Side-chain swaps in a minibinder against a PIN domain-containing protein

Target, a PIN domain-containing protein from the Microgenomates group: MQKFLVDTNVWIDFLNKRENAIDLINKLTQTGEVFSSILTIIELRAGWTDEKSRHFLPIFYAQTKIIDISIEIAELAGRFLQVYKTKGISLSTVDTIIGSTAIMENCQLVTGNKKDFPMPEIKLYEIEE

Starting binder, 63 residues in three helices: MSEKMKKIIKELIEKLKSILESGNDKEFEEFNRTIVEARKPKSSEAKEFFKELAKEMMKEVFN

The site centred on the target helix spanning Ser53 to Gln63, where Pro58, Ile59, Tyr61 and Ala62 offered a largely nonpolar surface. Target Arg54 and Lys65 flanked it with positive charges, and target Phe14, Lys17, Thr29 and Gly32 extended it. All structures and binding outcomes described here were computed, not measured. Each design was made by swapping binder residues in the best sequence so far, called the parent sequence.

1. Gly23Ala, Phe31Met, Lys40Gln and Met58Ile together scored far below the starting sequence. Binder Met58 had rested against target Phe14 and Ile59, while the other three residues only grazed the target. The design could not be placed reliably, and no single swap could be blamed.

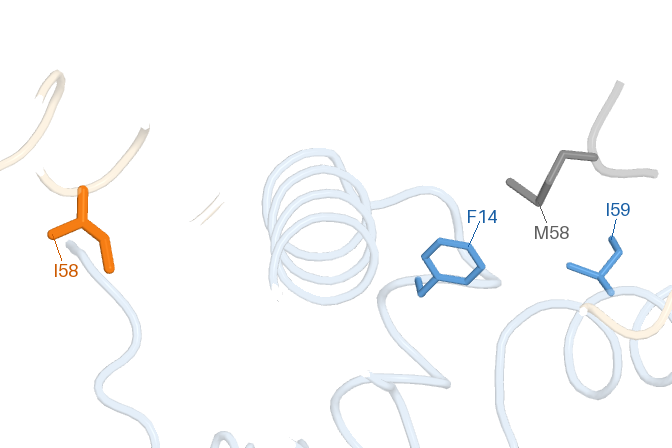
Met58Ile overlaid on the parent's pose near target Phe14 and Ile59, with the old side chain gray, the new one orange and target residues blue. The close-ups each come from a single predicted structure, whose polar contacts are dashed; some don't hold up in repeat predictions, and the text doesn't count them.

2. With Leu16Ile, Asn32Phe, Arg39Tyr and Ala54His, predicted binding was greatly reduced. All four original residues had touched the central target helix, and binder Arg39 had hydrogen-bonded to the backbone of target Ala62. No dependable complex emerged, leaving both added bulk and loss of that bond as possible causes.

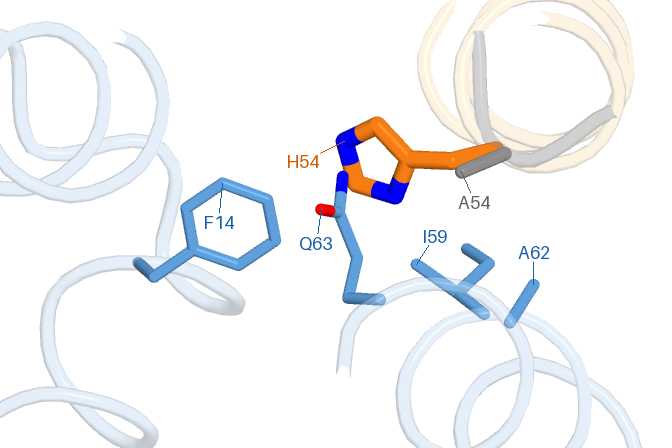
Ala54His overlaid on the parent's pose near target Phe14, Ile59, Ala62 and Gln63.

3. Ile35Lys underperformed by a wide margin in silico. The isoleucine had packed against target Tyr61, and with lysine the binding arrangement became uncertain. Placing a charge in this nonpolar contact was probably costly.

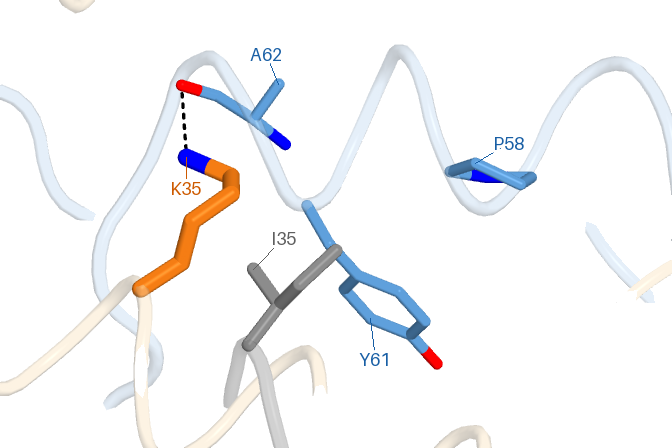
Ile35Lys with target Pro58, Tyr61 and Ala62.

4. Lys40Ile scored far below the parent sequence. This binder loop lysine had only brushed target Lys65, so its contacts did not explain why the design lacked a well-defined pose. A β-branched residue may have altered the loop's shape.

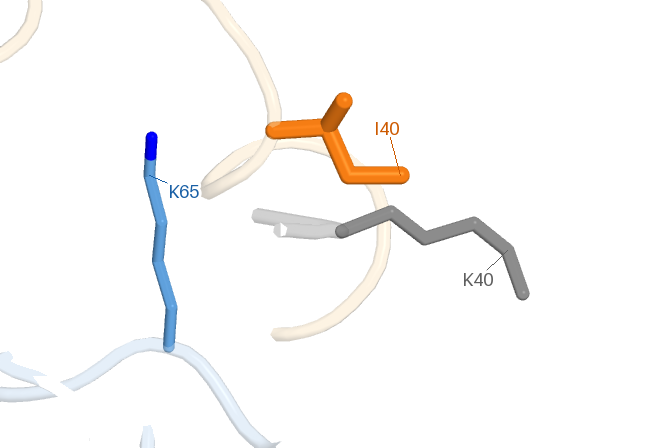
Lys40Ile beside target Lys65.

5. Asn32Gln was expected to give a weaker binder. The asparagine had lain against target Tyr61, whereas the new design had no reliable placement. Glutamine keeps the amide and adds a methylene, suggesting that extra length was poorly accommodated.

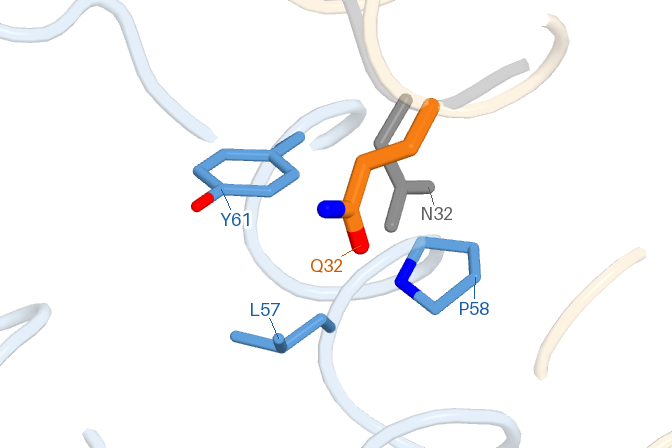
Asn32Gln with target Leu57, Pro58 and Tyr61.

6. Lys51Gln improved predicted binding. The lysine, in the binder's third helix, had scarcely reached target Gln30, while glutamine settled against target Thr29. The shorter, neutral side chain may have fitted this edge better, although binder Met57 lost contact with target Ala62. The swap was carried forward.

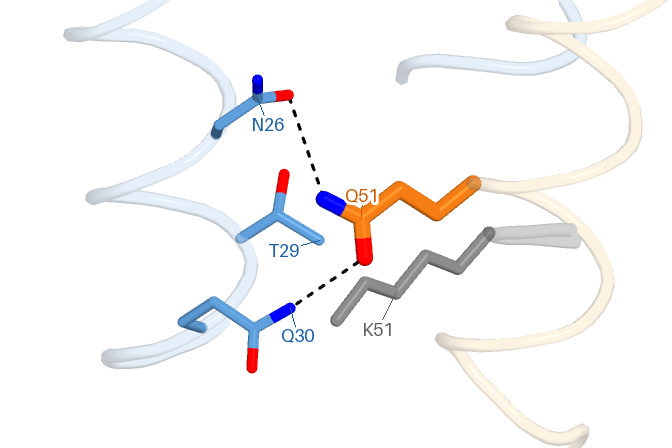
Lys51Gln with target Asn26, Thr29 and Gln30.

7. Met57Leu scored below the new parent sequence. Both side chains touched target Pro58 and Ile59, but binder Leu20 lost its contact with target His55. Branched leucine may have seated the binder differently from flexible methionine.

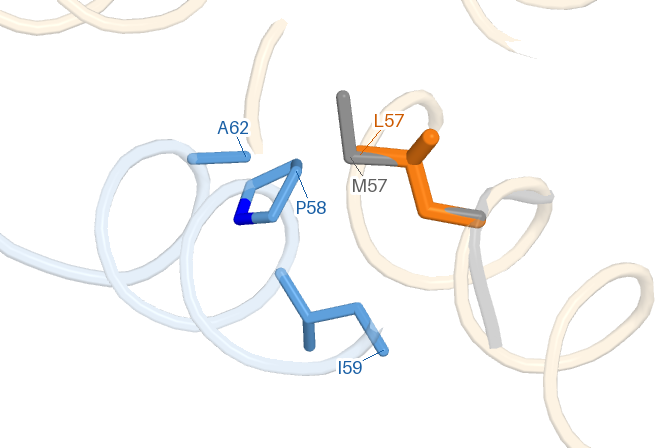
Met57Leu with target Pro58, Ile59 and Ala62.

8. Phe62Val left predicted binding essentially unchanged. Near the binder's C-terminus, valine still touched target Phe56, and a backbone hydrogen bond replaced the packing against target Lys17. Binder Met58 gained target Leu15 and Lys17, perhaps offsetting contacts lost by binder Phe28 and Val61. The swap was not kept.

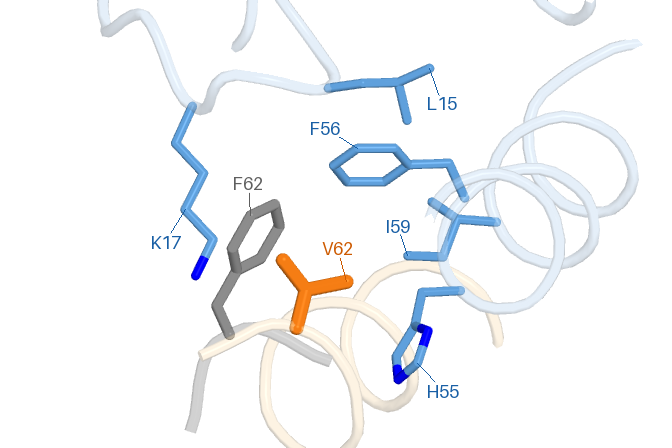
Phe62Val with target Leu15, Lys17, His55, Phe56 and Ile59.

9. Leu16Gln sharply reduced predicted binding. Leucine had reached from the binder's first helix to target Pro58, whereas glutamine made no lasting target contact. The proline ring probably favored a nonpolar partner here, and new contacts by binder Ile35 and Arg39 did not compensate.

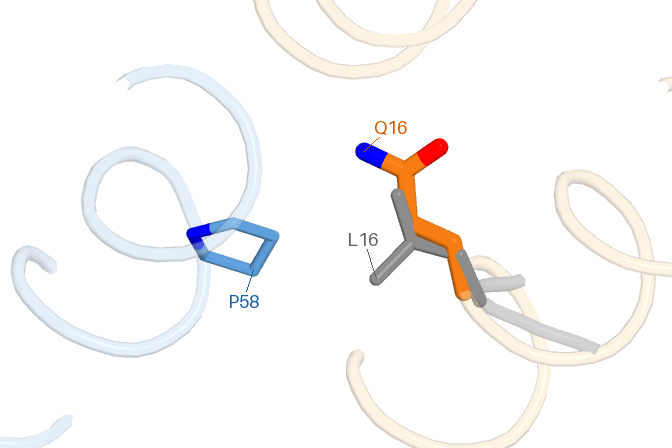
Leu16Gln beside target Pro58.

10. Phe28Trp outperformed the parent sequence in silico. Tryptophan, in the binder's second helix, preserved the packing against target Arg54, Leu57 and Pro58 and added a hydrogen bond to the Arg54 backbone. The indole NH, a donor that phenylalanine lacks, plausibly explained the gain. Binder Asn32 also reached target Pro58, and binder Met57 regained target Ala62. This design became the parent sequence.

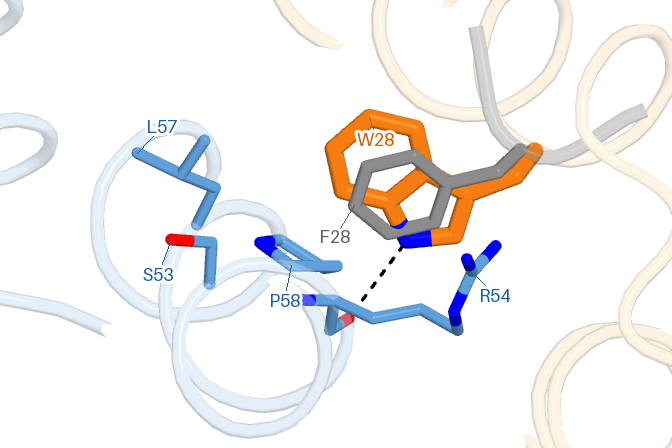
Phe28Trp with target Ser53, Arg54, Leu57 and Pro58.

11. Lys7Glu, Ser18Ala, Asn32Val and Lys42Asp together scored above the parent sequence. Of these binder positions, only 32 steadily touched the target, meeting Pro58 and Tyr61 before and after. Binder Met58 gained target Leu15 and Lys17, while binder Leu53, Ala54 and Met57 lost target Ala62. Compact, nonpolar valine may have suited the proline and tyrosine rings, but its contribution was not isolated. All four swaps were carried forward.

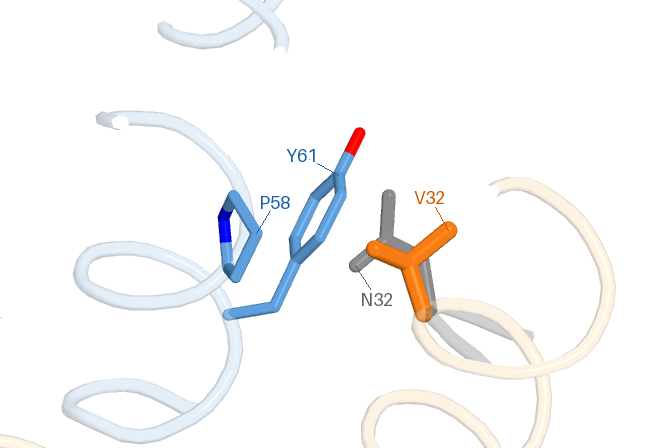
Asn32Val with target Pro58 and Tyr61.

12. Ala54Asn reduced predicted binding. Asparagine kept alanine's contact with target Gln63 and added a hydrogen bond to it. However, binder Arg39 lost its bond to that residue's backbone and its packing against target Ala62, and binder Leu16 left target Pro58. The larger side chain may have displaced more than it contributed.

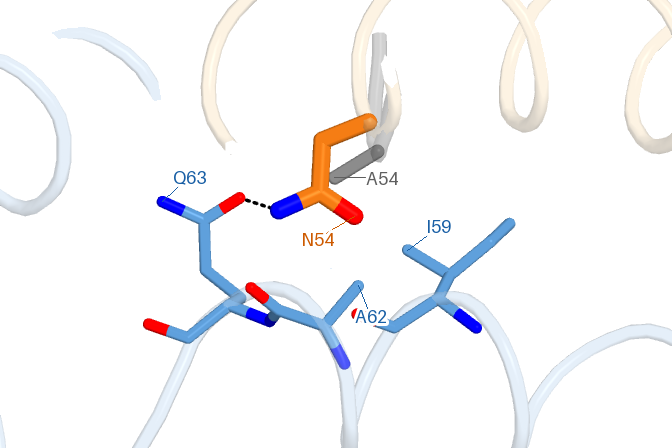
Ala54Asn with target Ile59, Ala62 and Gln63.

13. Phe50Ile was expected to give a much weaker binder. Isoleucine packed against target Ala62, which phenylalanine had only skimmed. Elsewhere, binder Leu16 and Val32 lost target Pro58, and binder Asp25 lost its salt bridge to target Arg54. Binder Asp42 paired with target Lys65 but approached the like charge of target Glu33. Such scattered changes suggested that the ring had supported the binder's own helix packing.

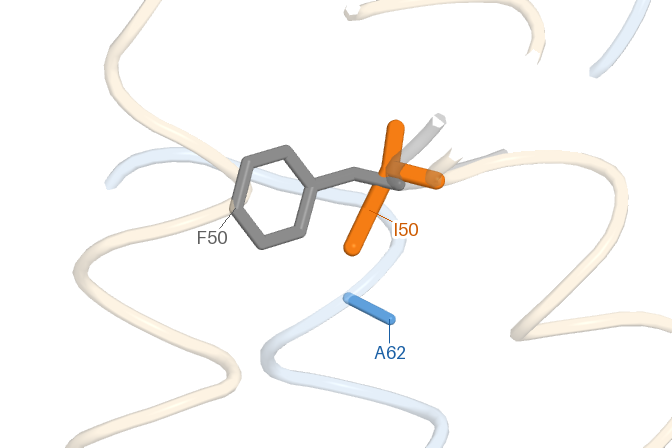
Phe50Ile beside target Ala62.

14. The design combining Trp28Tyr, Ile35Val, Ser43Thr and Ser44Lys underperformed in silico. Tyrosine retained the hydrogen bond to the target Arg54 backbone but lost target Leu57, while valine still met target Tyr61 and Ala62. Target Lys65 lost its bonds to binder positions 43 and 45 and paired with binder Asp42, which neared target Glu33. Binder position 44 had no steady contact either way. The helix and loop effects could not be separated.

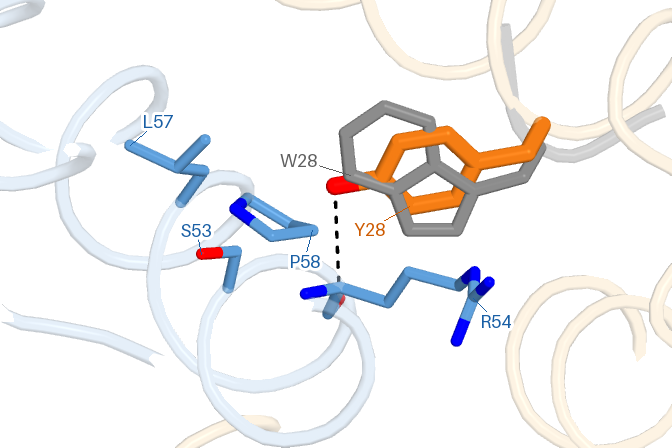
Trp28Tyr with target Ser53, Arg54, Leu57 and Pro58.

15. After Lys47Glu, predicted binding was about the same. The lysine had hydrogen-bonded to the backbone of target Thr29 and Gly32. Glutamate instead sat near target Glu33 and took over the salt bridge to target Lys65 from binder Glu45. The changes apparently balanced, and the parent sequence was retained.

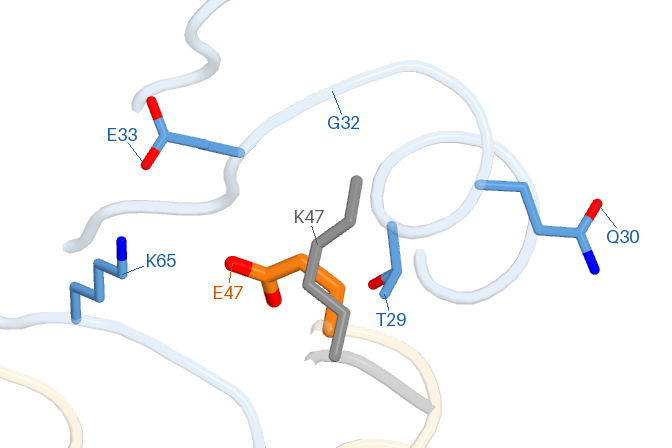
Lys47Glu with target Thr29, Gln30, Gly32, Glu33 and Lys65.

16. Leu16Pro, Arg39Lys, Lys40Ser and Met57Leu jointly scored far below the parent sequence. Binder Leu16 and Met57 had covered target Pro58, and binder Arg39 had bonded to the backbone of target Ala62 and Gln63. No trustworthy pose remained. Proline may have disrupted the first helix, although Met57Leu had already been unfavorable alone.

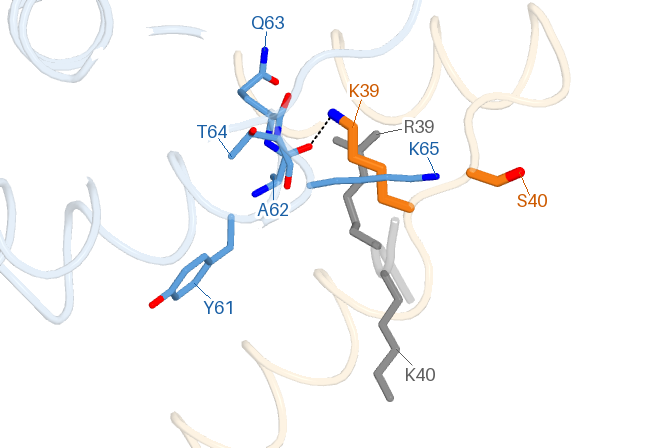
Arg39Lys and Lys40Ser with target Tyr61 through Lys65.

17. Predicted binding fell steeply with Ile35Tyr, Arg39Lys, Glu45Asn and Phe62Trp. The original residues had engaged the target from Lys17 and Phe56 across to Tyr61, Ala62 and Lys65. Larger rings or lost polar bonds could have been responsible, but the modelled complex was too uncertain to tell.

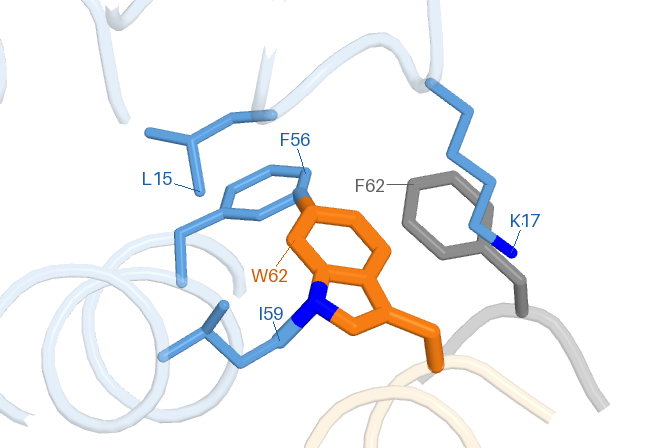
Phe62Trp with target Leu15, Lys17, Phe56 and Ile59.

18. Arg39Met alone greatly underperformed the parent sequence in silico. Methionine lay against target Thr64 and Lys65, without arginine's hydrogen bonds to the backbone of target Ala62 and Gln63. The salt bridge from binder Glu45 also disappeared. The carbonyls at the end of the target helix probably needed a donor, which methionine's side chain could not supply.

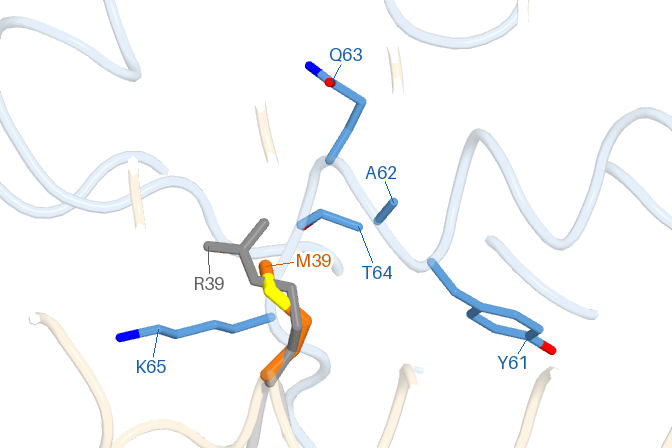
Arg39Met with target Tyr61 through Lys65.

19. Val61Arg scored below the parent sequence. Valine had nestled against target His55, Phe56 and Ile59, whereas arginine found no stable target contact. Binder Arg39 and Glu45 also lost interactions. A long, charged side chain seemed ill suited to this mostly nonpolar patch.

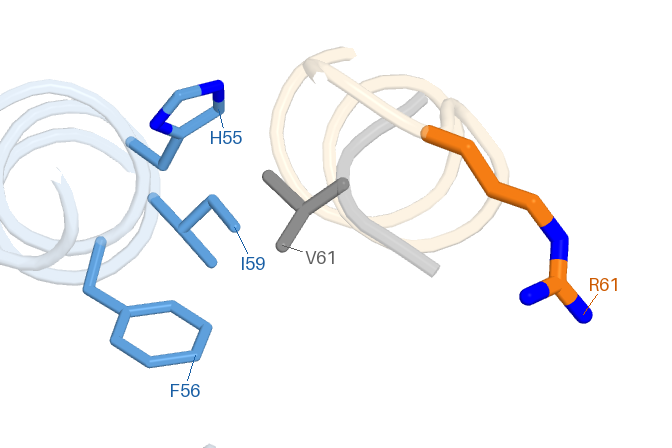
Val61Arg with target His55, Phe56 and Ile59.

The best sequence overall was design 11, which carried Lys7Glu, Ser18Ala, Phe28Trp, Asn32Val, Lys42Asp and Lys51Gln. It scored far above the starting sequence, and its interface was predicted with confidence.

Final binder: MSEKMKEIIKELIEKLKAILESGNDKEWEEFVRTIVEARKPDSSEAKEFFQELAKEMMKEVFN

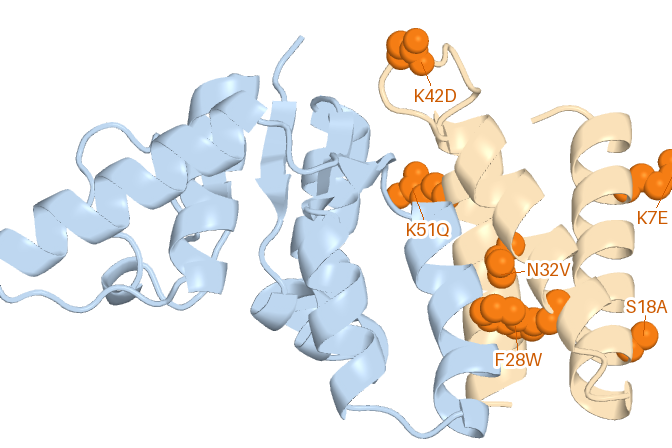
The final complex, with the target pale blue, the binder pale orange and the side chains that differ from the start as orange spheres.

Overall, the predictions favored close nonpolar coverage of the central target helix. Binder Leu16, Val32 and Met57 covered target Pro58, and binder Val32, Ile35 and Val36 met target Tyr61. Binder Met57, Met58 and Val61 covered target Ile59, and small Ala54 was preferred to asparagine beside target Gln63.

They also favored hydrogen-bond donors to the target backbone at both ends of this surface: an aromatic one, binder Trp28, at target Arg54, and binder Arg39 at target Ala62 and Gln63. At the rim, binder Asp25 and Glu45 formed salt bridges to target Arg54 and Lys65, respectively. Neutral Gln51, preferred to lysine, hydrogen-bonded to target Asn26 in the final model. Binder positions 47 and 62 tolerated glutamate and valine, respectively.

The predictions disfavored polar or charged replacements at binder positions 16, 35 and 61, a longer amide at 32, leucine at 57 and loss of the donor at 39. They also strongly disfavored isoleucine in place of binder Lys40 or Phe50, even though those residues had made little contact with the target.